Mutating an antibody Fv against a helix-hairpin-helix protein

The target is a Polyangiaceae protein containing a class 1 helix-hairpin-helix DNA-binding motif, and the sequence used may be just one domain of it. The site spans two helical stretches and nearby loops, including both ends of the chain.

Target: MLDGGIADAEVPATAVLPDGRVVLNLASAEDLRRLPGIGPTKAAGILALRMKLKRFRKIEDLRRVKGIGRRSLERLRPLCVVDPP

Starting Fv: VH: EVQLVESGGGLVQPGGSLRLSCAASGFRFSEYVFHWVRQAPGKGLEWVAYIWPDFDLESYADSVKGRFTISADTSKNTAYLQMNSLRAEDTAVYYCARGASRRDNLILYWGQGTLVTVSS VL: DIQMTQSPSSLSASVGDRVTITCRASQSIYLGLAWYQQKPGKAPKLLIYSASNLLSGVPSRFSGSRSGTDFTLTISSLQPEDFATYYCQQSLDGDGTFGQGTKVEIK

Predicted structure:
Amino acid sequence: MLDGGIADAEVPATAVLPDGRVVLNLASAEDLRRLPGIGPTKAAGILALRMKLKRFRKIEDLRRVKGIGRRSLERLRPLCVVDPP
Amino acid sequence: EVQLVESGGGLVQPGGSLRLSCAASGFRFSEYVFHWVRQAPGKGLEWVAYIWPDFDLESYADSVKGRFTISADTSKNTAYLQMNSLRAEDTAVYYCARGASRRDNLILYWGQGTLVTVSS
Amino acid sequence: DIQMTQSPSSLSASVGDRVTITCRASQSIYLGLAWYQQKPGKAPKLLIYSASNLLSGVPSRFSGSRSGTDFTLTISSLQPEDFATYYCQQSLDGDGTFGQGTKVEIK
């Protein structure tokens, strides 16, 4: 990626915890695509929602992303945290 | 080769209007967040607004809400800032800027700036 | 709203000096901080992103660090071309709030 590859590729320690969970308020598109069912389109949608909200306050906020319903949220819940501990 | 070129600045009376343009090239326009950032003479940088065309998402600094409108025309690869009800404190160089990636907050590329002077 | 308080507002230093500029965020922004250099009549240039990562092409004398909500830009050995104004910016949310700037003057 010519325009932002350095930023997108470089900070796994701040967005993925040692136990593998993704930190939603810090995640890049690449970090988010580690999640099951989250391709490039949903990852961009999550980032756009994060910008709209300024930050996520609870994991249920993800339901507002097009294509993330109740069933998808329940699969994601154990795999994410909103903020670093 | 990312390029951003601002235009449309000039002298305007208080209460007047101007529209700034930011012509973009070298990348897929609608995928990125575009910012307007201004700098009053001798002062610091102030973020003004952003737009993310793919999501029809925009936001404004409190100092310009209700007076400024950011927009984009994907067919022309151009972002705009419509400035209405201009005040003396809006006098500044206005920069168009693009995010580094699909990340919303890291500004990597800047235009050269266009000067807006609001004076009687 | 996240406020960025930058200090000092200006400083004078000699070539070869170690220069430190600080920026404090009004609330946690994690690693979401960038540093910019701006020379007179020019647009800002990104130096450091994610608090401590140097952009490709930035001299290694520049470094960034974080302690909680306090962020530091250090120039280990000031050069004549480093005369500029430096800004921090929070890069956590879309508002992109900037610090007030630090003007570095070479004696």

Numbering is sequential along each chain. All structures and outcomes here are computed predictions, with no experimental check.

1. VL N53S changes a CDR-L2 asparagine that only grazes target V11. Its predicted binding is about the same as that of the starting design, which remains the running best. The serine finds no lasting contact, so this position probably contributes little.

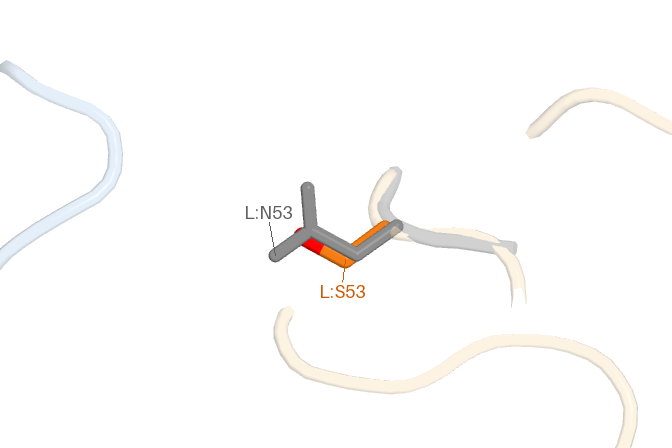
VL N53S, with the old binder overlaid on the new pose and no target residue near enough to draw; close-ups show old side chains gray, new ones orange and target residues blue. Throughout, dashed lines are the polar contacts of just the one model drawn; a bond that most other predictions lack is treated as absent in the text.

2. VH D104P replaces a CDR-H3 aspartate lying against target M51. The predicted change in binding is a large increase, making this the running best. Proline covers both L47 and M51. Nearby, VH S101 gains a hydrogen bond to target D3, VH L108 packs on D3, and VH R102 forms a backbone hydrogen bond with A29. The ring likely suits this greasy patch better than a charge does, and may also hold the loop in a useful shape.

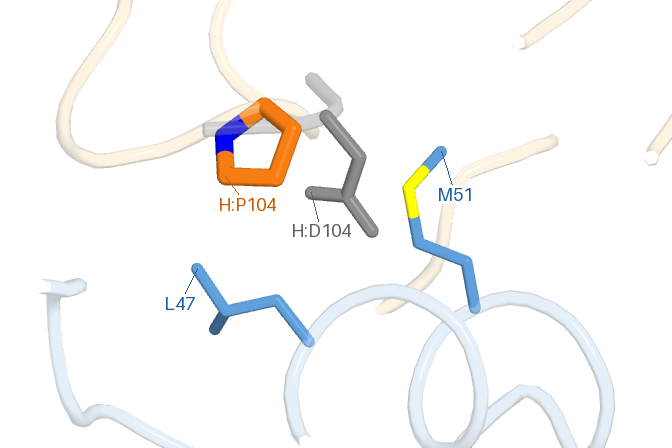
VH D104P with target L47 and M51.

3. Consider VH F55L, at a CDR-H2 phenylalanine resting on target A44, G45 and A48. It is predicted to worsen binding sharply and is dropped. The complex has no reliable placement, so new contacts can't be read. Such small target residues leave a flat helix face, which a broad ring plausibly covers better than a branched chain.

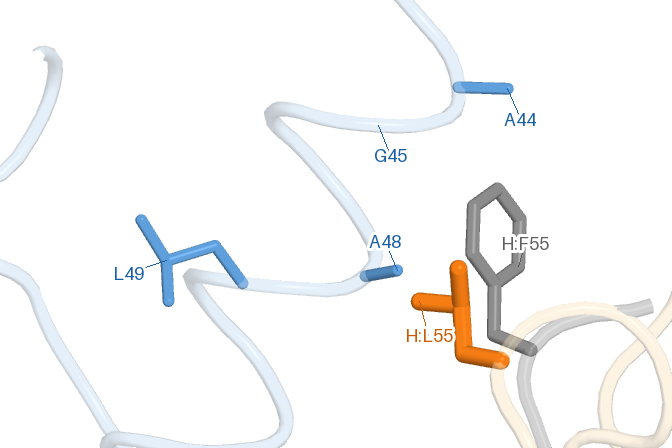
VH F55L, overlaid on the earlier design's pose, with target A44, G45, A48 and L49.

4. VH S101Q + VL Y30T changes the serine bonded to target D3 and a CDR-L1 tyrosine that packs on D83 and P84 and hydrogen-bonds to D83. Here predicted binding gets worse, and neither mutation stays. The pose shifts, and the glutamine engages target D8 instead. Threonine keeps the packing but lacks the bond to D83. Either loss could be responsible.

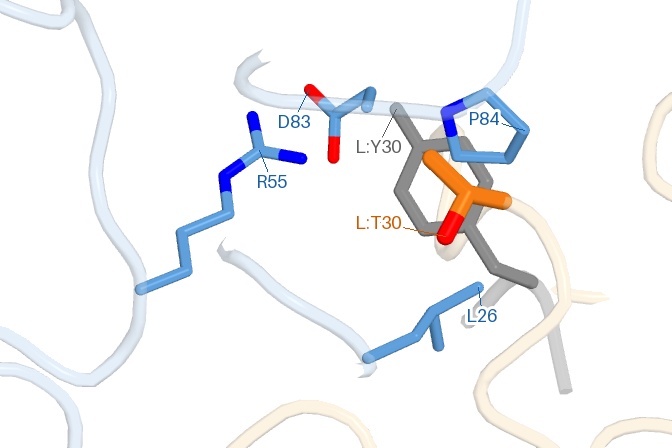
VL Y30T with target L26, R55, D83 and P84.

5. VL L55V shortens a leucine that packs on target I6. The binder is expected to bind about as before, so leucine stays. Valine merely brushes target E10, suggesting that the I6 contact is dispensable.

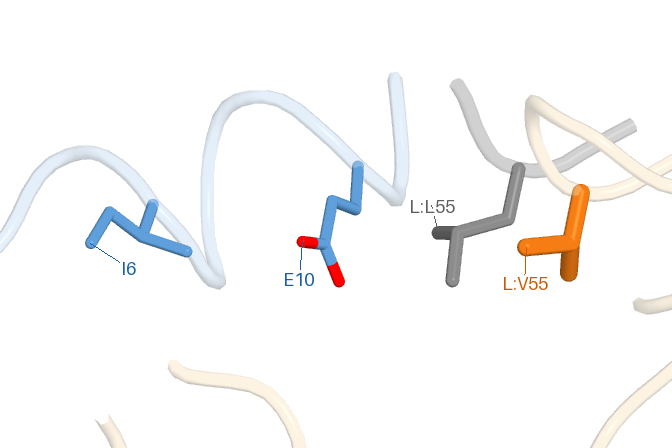
VL L55V with target I6 and E10.

6. VH P104L + VL D93Y replaces the proline on target L47 and M51 and a CDR-L3 aspartate against K54. The pair is predicted to be very detrimental to binding and is discarded. No trustworthy pose emerges. Freeing the loop backbone or removing an acid beside a lysine could each hurt, and this mutant can't separate them.

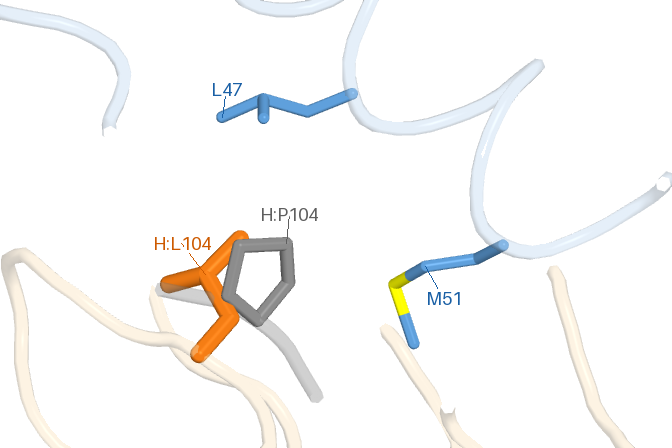
VH P104L with target L47 and M51.

7. VH L57F enlarges a leucine packed on target A48 and K52. Its predicted binding is far worse than the running best's, so it is dropped. Phenylalanine touches M51 and K52 but leaves A48. The ring may be too bulky to settle where leucine fits.

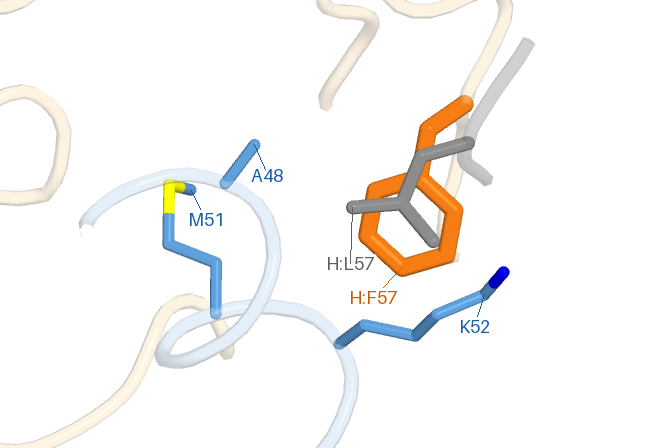
VH L57F with target A48, M51 and K52.

8. VL L92Y + D93E alters a leucine barely reaching target N25 and K54, and the aspartate against K54. The computed change in binding is an increase, and both mutations enter the running best. Tyrosine packs on target N25, L26 and R55 and hydrogen-bonds to D83. Glutamate keeps K54 and adds a salt bridge to R55. Elsewhere, VH R103 gains a hydrogen bond to target T14, while VH S101 loses its bond to D3. Extra reach probably helps, though the credit can't be divided.

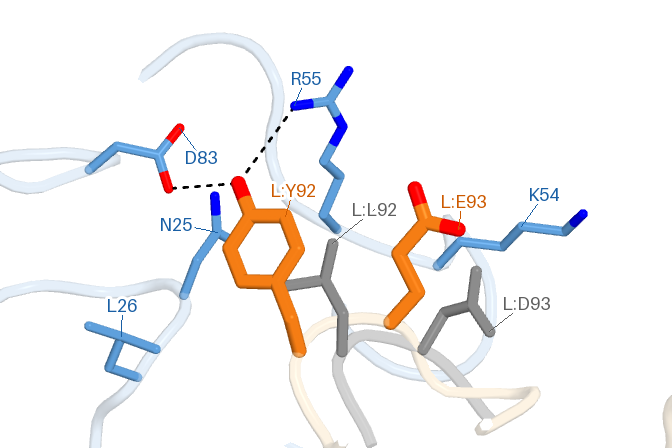
VL L92Y + D93E with target N25, L26, K54, R55 and D83.

9. Consider VL L31A + Y49V, which trims a leucine grazing target L26 and a framework tyrosine on V11 and P12. This tends to leave predicted binding alone, and neither is kept. Alanine still grazes L26, and valine retains only V11. VL S50 picks up target T14, while VL Y30 and Y92 lose L26. This edge of the interface seems forgiving.

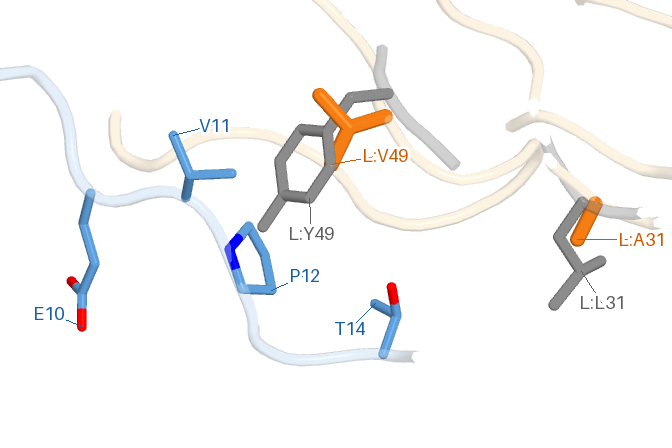
VL L31A + Y49V with target E10, V11, P12 and T14.

10. VL Y30V + S56K changes the tyrosine on target L26, D83 and P84, plus a serine with no stable contact. For this pair, modelled binding gets worse, so the running best stands. Valine holds L26 and P84 but misses D83, lysine hardly reaches target G5, and VH R103 loses its bond to T14. The missing ring is the likelier cause, but it isn't tested alone.

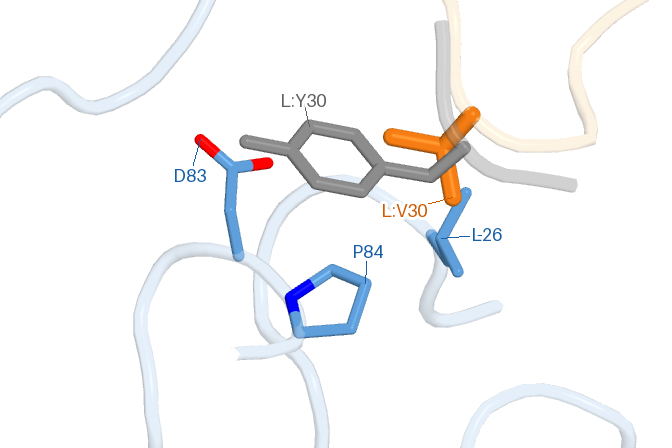
VL Y30V with target L26, D83 and P84.

11. VH R102S + N105L changes two CDR-H3 residues. The arginine packs on target A29 and E30, makes a backbone bond with A29 and a salt bridge with E30, and sits near the like-charged R33. The asparagine just skims target R50 and M51. The binder is now predicted to bind more readily, and this becomes the running best. Serine keeps the backbone bond and packs on A7, while leucine packs on M51. VH W52 gains target A44 and VH R103 forms a salt bridge with D31, although VH L57 and VL D95 lose packing on M51 and K54, respectively. Less repulsion, better nonpolar cover of M51, or both may outweigh the lost E30 bridge.

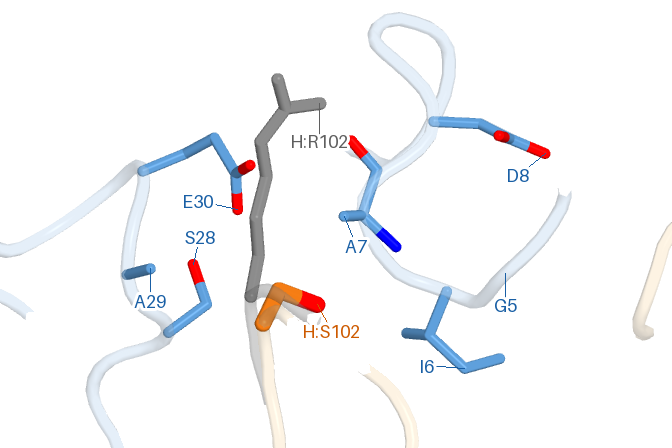
VH R102S with target A7, S28, A29, E30 and nearby residues.

12. VH L106G + VL Y30L replaces a leucine in faint contact with target I6 and the tyrosine on L26, D83 and P84. This is likely very detrimental to predicted binding, and both are rejected. Glycine makes no lasting contact, and the new leucine keeps only D83. The pose moves, parting VH W52 from target A44, VH R103 from D31 and VH P104 from L47. A floppier CDR-H3 or the absent ring could explain it.

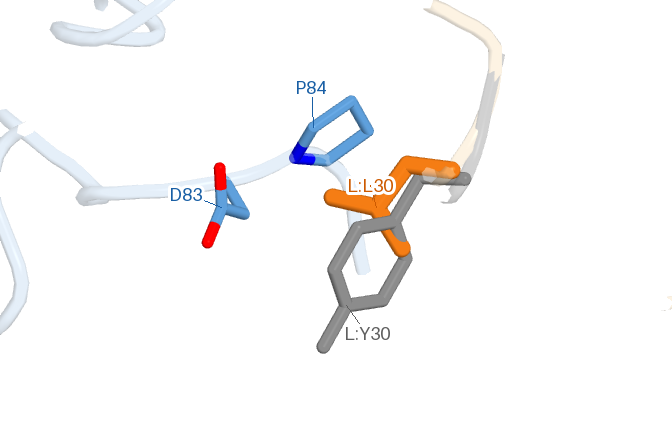
VL Y30L with target D83 and P84, the old binder overlaid on the new pose.

13. VH E31N + VL L55Q changes a glutamate with no regular target contact and the leucine on target I6. Predicted binding is roughly equivalent, and the running best is unchanged. Neither new residue holds a contact, which again suggests that VL 55 matters little.

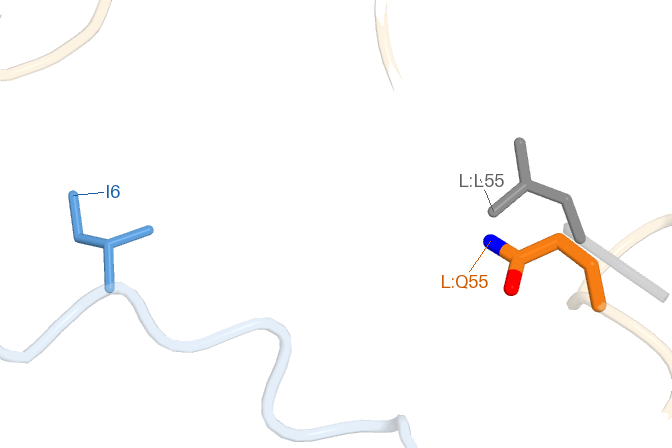
VL L55Q with target I6.

14. VH P104N + VL I29F replaces the proline on target L47 and M51 and an isoleucine that grazes L26. The predicted change in binding is a large decrease, so neither is adopted. Asparagine touches only M51, phenylalanine makes no steady contact, and VL Y30 loses target D83. The amide may suit the nonpolar patch poorly, or the new ring may disturb CDR-L1.

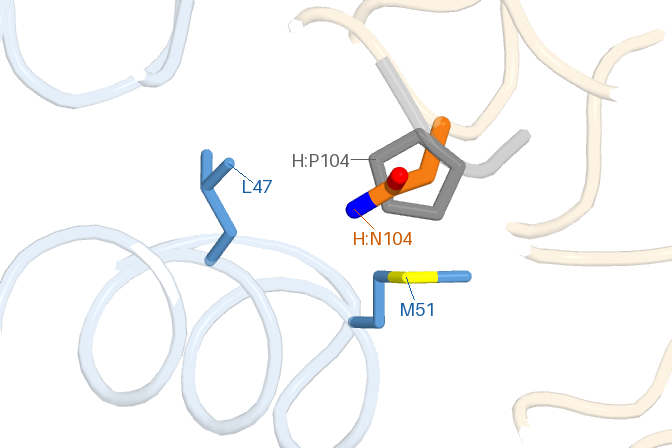
VH P104N with target L47 and M51.

15. Consider VH P104V alone, again at the proline on target L47 and M51. It tends to worsen predicted binding, so proline stays. Valine keeps M51 but misses L47. Since it is nonpolar and similar in size, proline's shape or backbone constraint probably matters beyond simple greasiness.

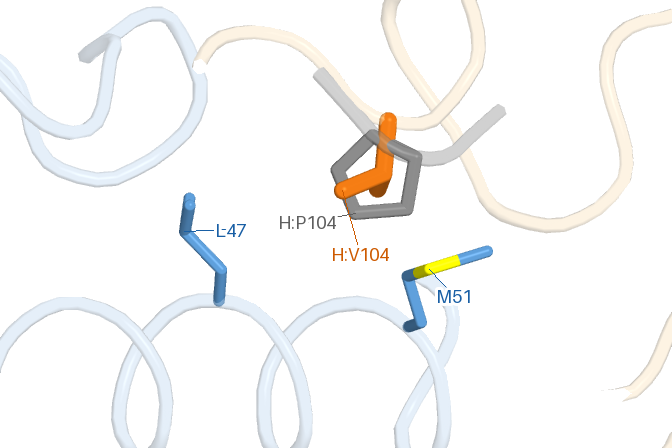
VH P104V with target L47 and M51.

16. VH F55I replaces the ring on target A44, G45 and A48. Here predicted binding gets worse, and phenylalanine stays. Isoleucine reaches only A48. As with leucine, a branched chain seems a poor substitute on this flat surface.

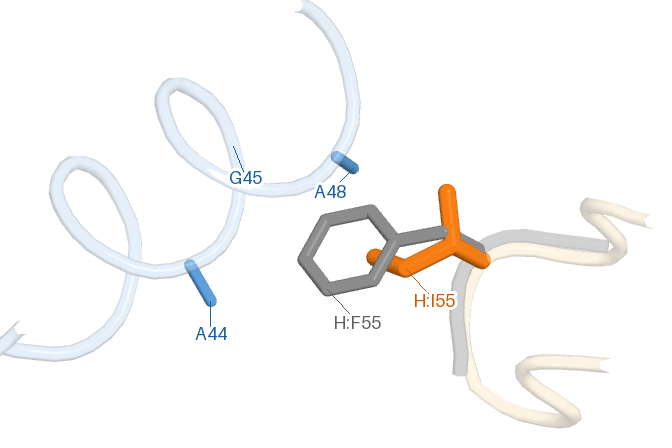
VH F55I with target A44, G45 and A48.

The overall best is mutant 11, carrying VH R102S + D104P + N105L and VL L92Y + D93E. It is predicted to bind far better than the start, with a confidently modelled interface.

Final Fv: VH: EVQLVESGGGLVQPGGSLRLSCAASGFRFSEYVFHWVRQAPGKGLEWVAYIWPDFDLESYADSVKGRFTISADTSKNTAYLQMNSLRAEDTAVYYCARGASSRPLLILYWGQGTLVTVSS VL: DIQMTQSPSSLSASVGDRVTITCRASQSIYLGLAWYQQKPGKAPKLLIYSASNLLSGVPSRFSGSRSGTDFTLTISSLQPEDFATYYCQQSYEGDGTFGQGTKVEIK

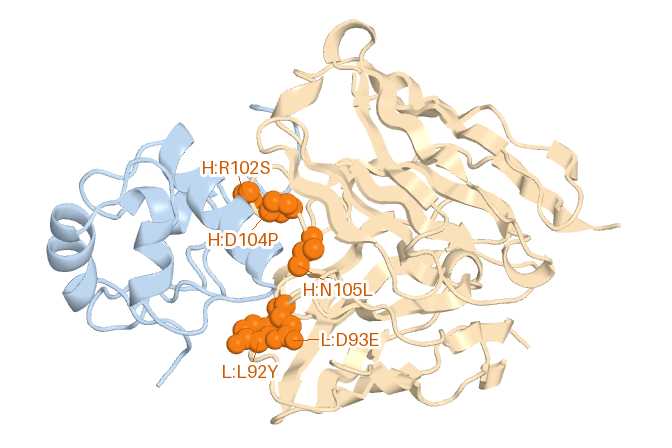
The final complex, with the target pale blue, the binder pale orange and side chains that differ from the start as orange spheres.

So what does this target want? The predictions favor close nonpolar cover of its A44 to K52 helix: an aromatic ring at VH 55, leucine at VH 57 and proline at VH 104, each supported by single mutations. VH V33, Y50, W52 and L105 also gather around target M51.

Around that core, the favored design has VL Y92 bonded to target D83, acids at VL 93 and 95 facing R55 and K54, and a small serine at VH 102 beside R103, which pairs with target D31. Tyrosine at VL 30 looks worth keeping, although every replacement comes with a second mutation.

The predictions argue against branched chains at VH 55, a ring at VH 57 and giving up the proline at VH 104. The substitutions tried at VH 31 and VL 31, 49, 53 and 55 make little predicted difference.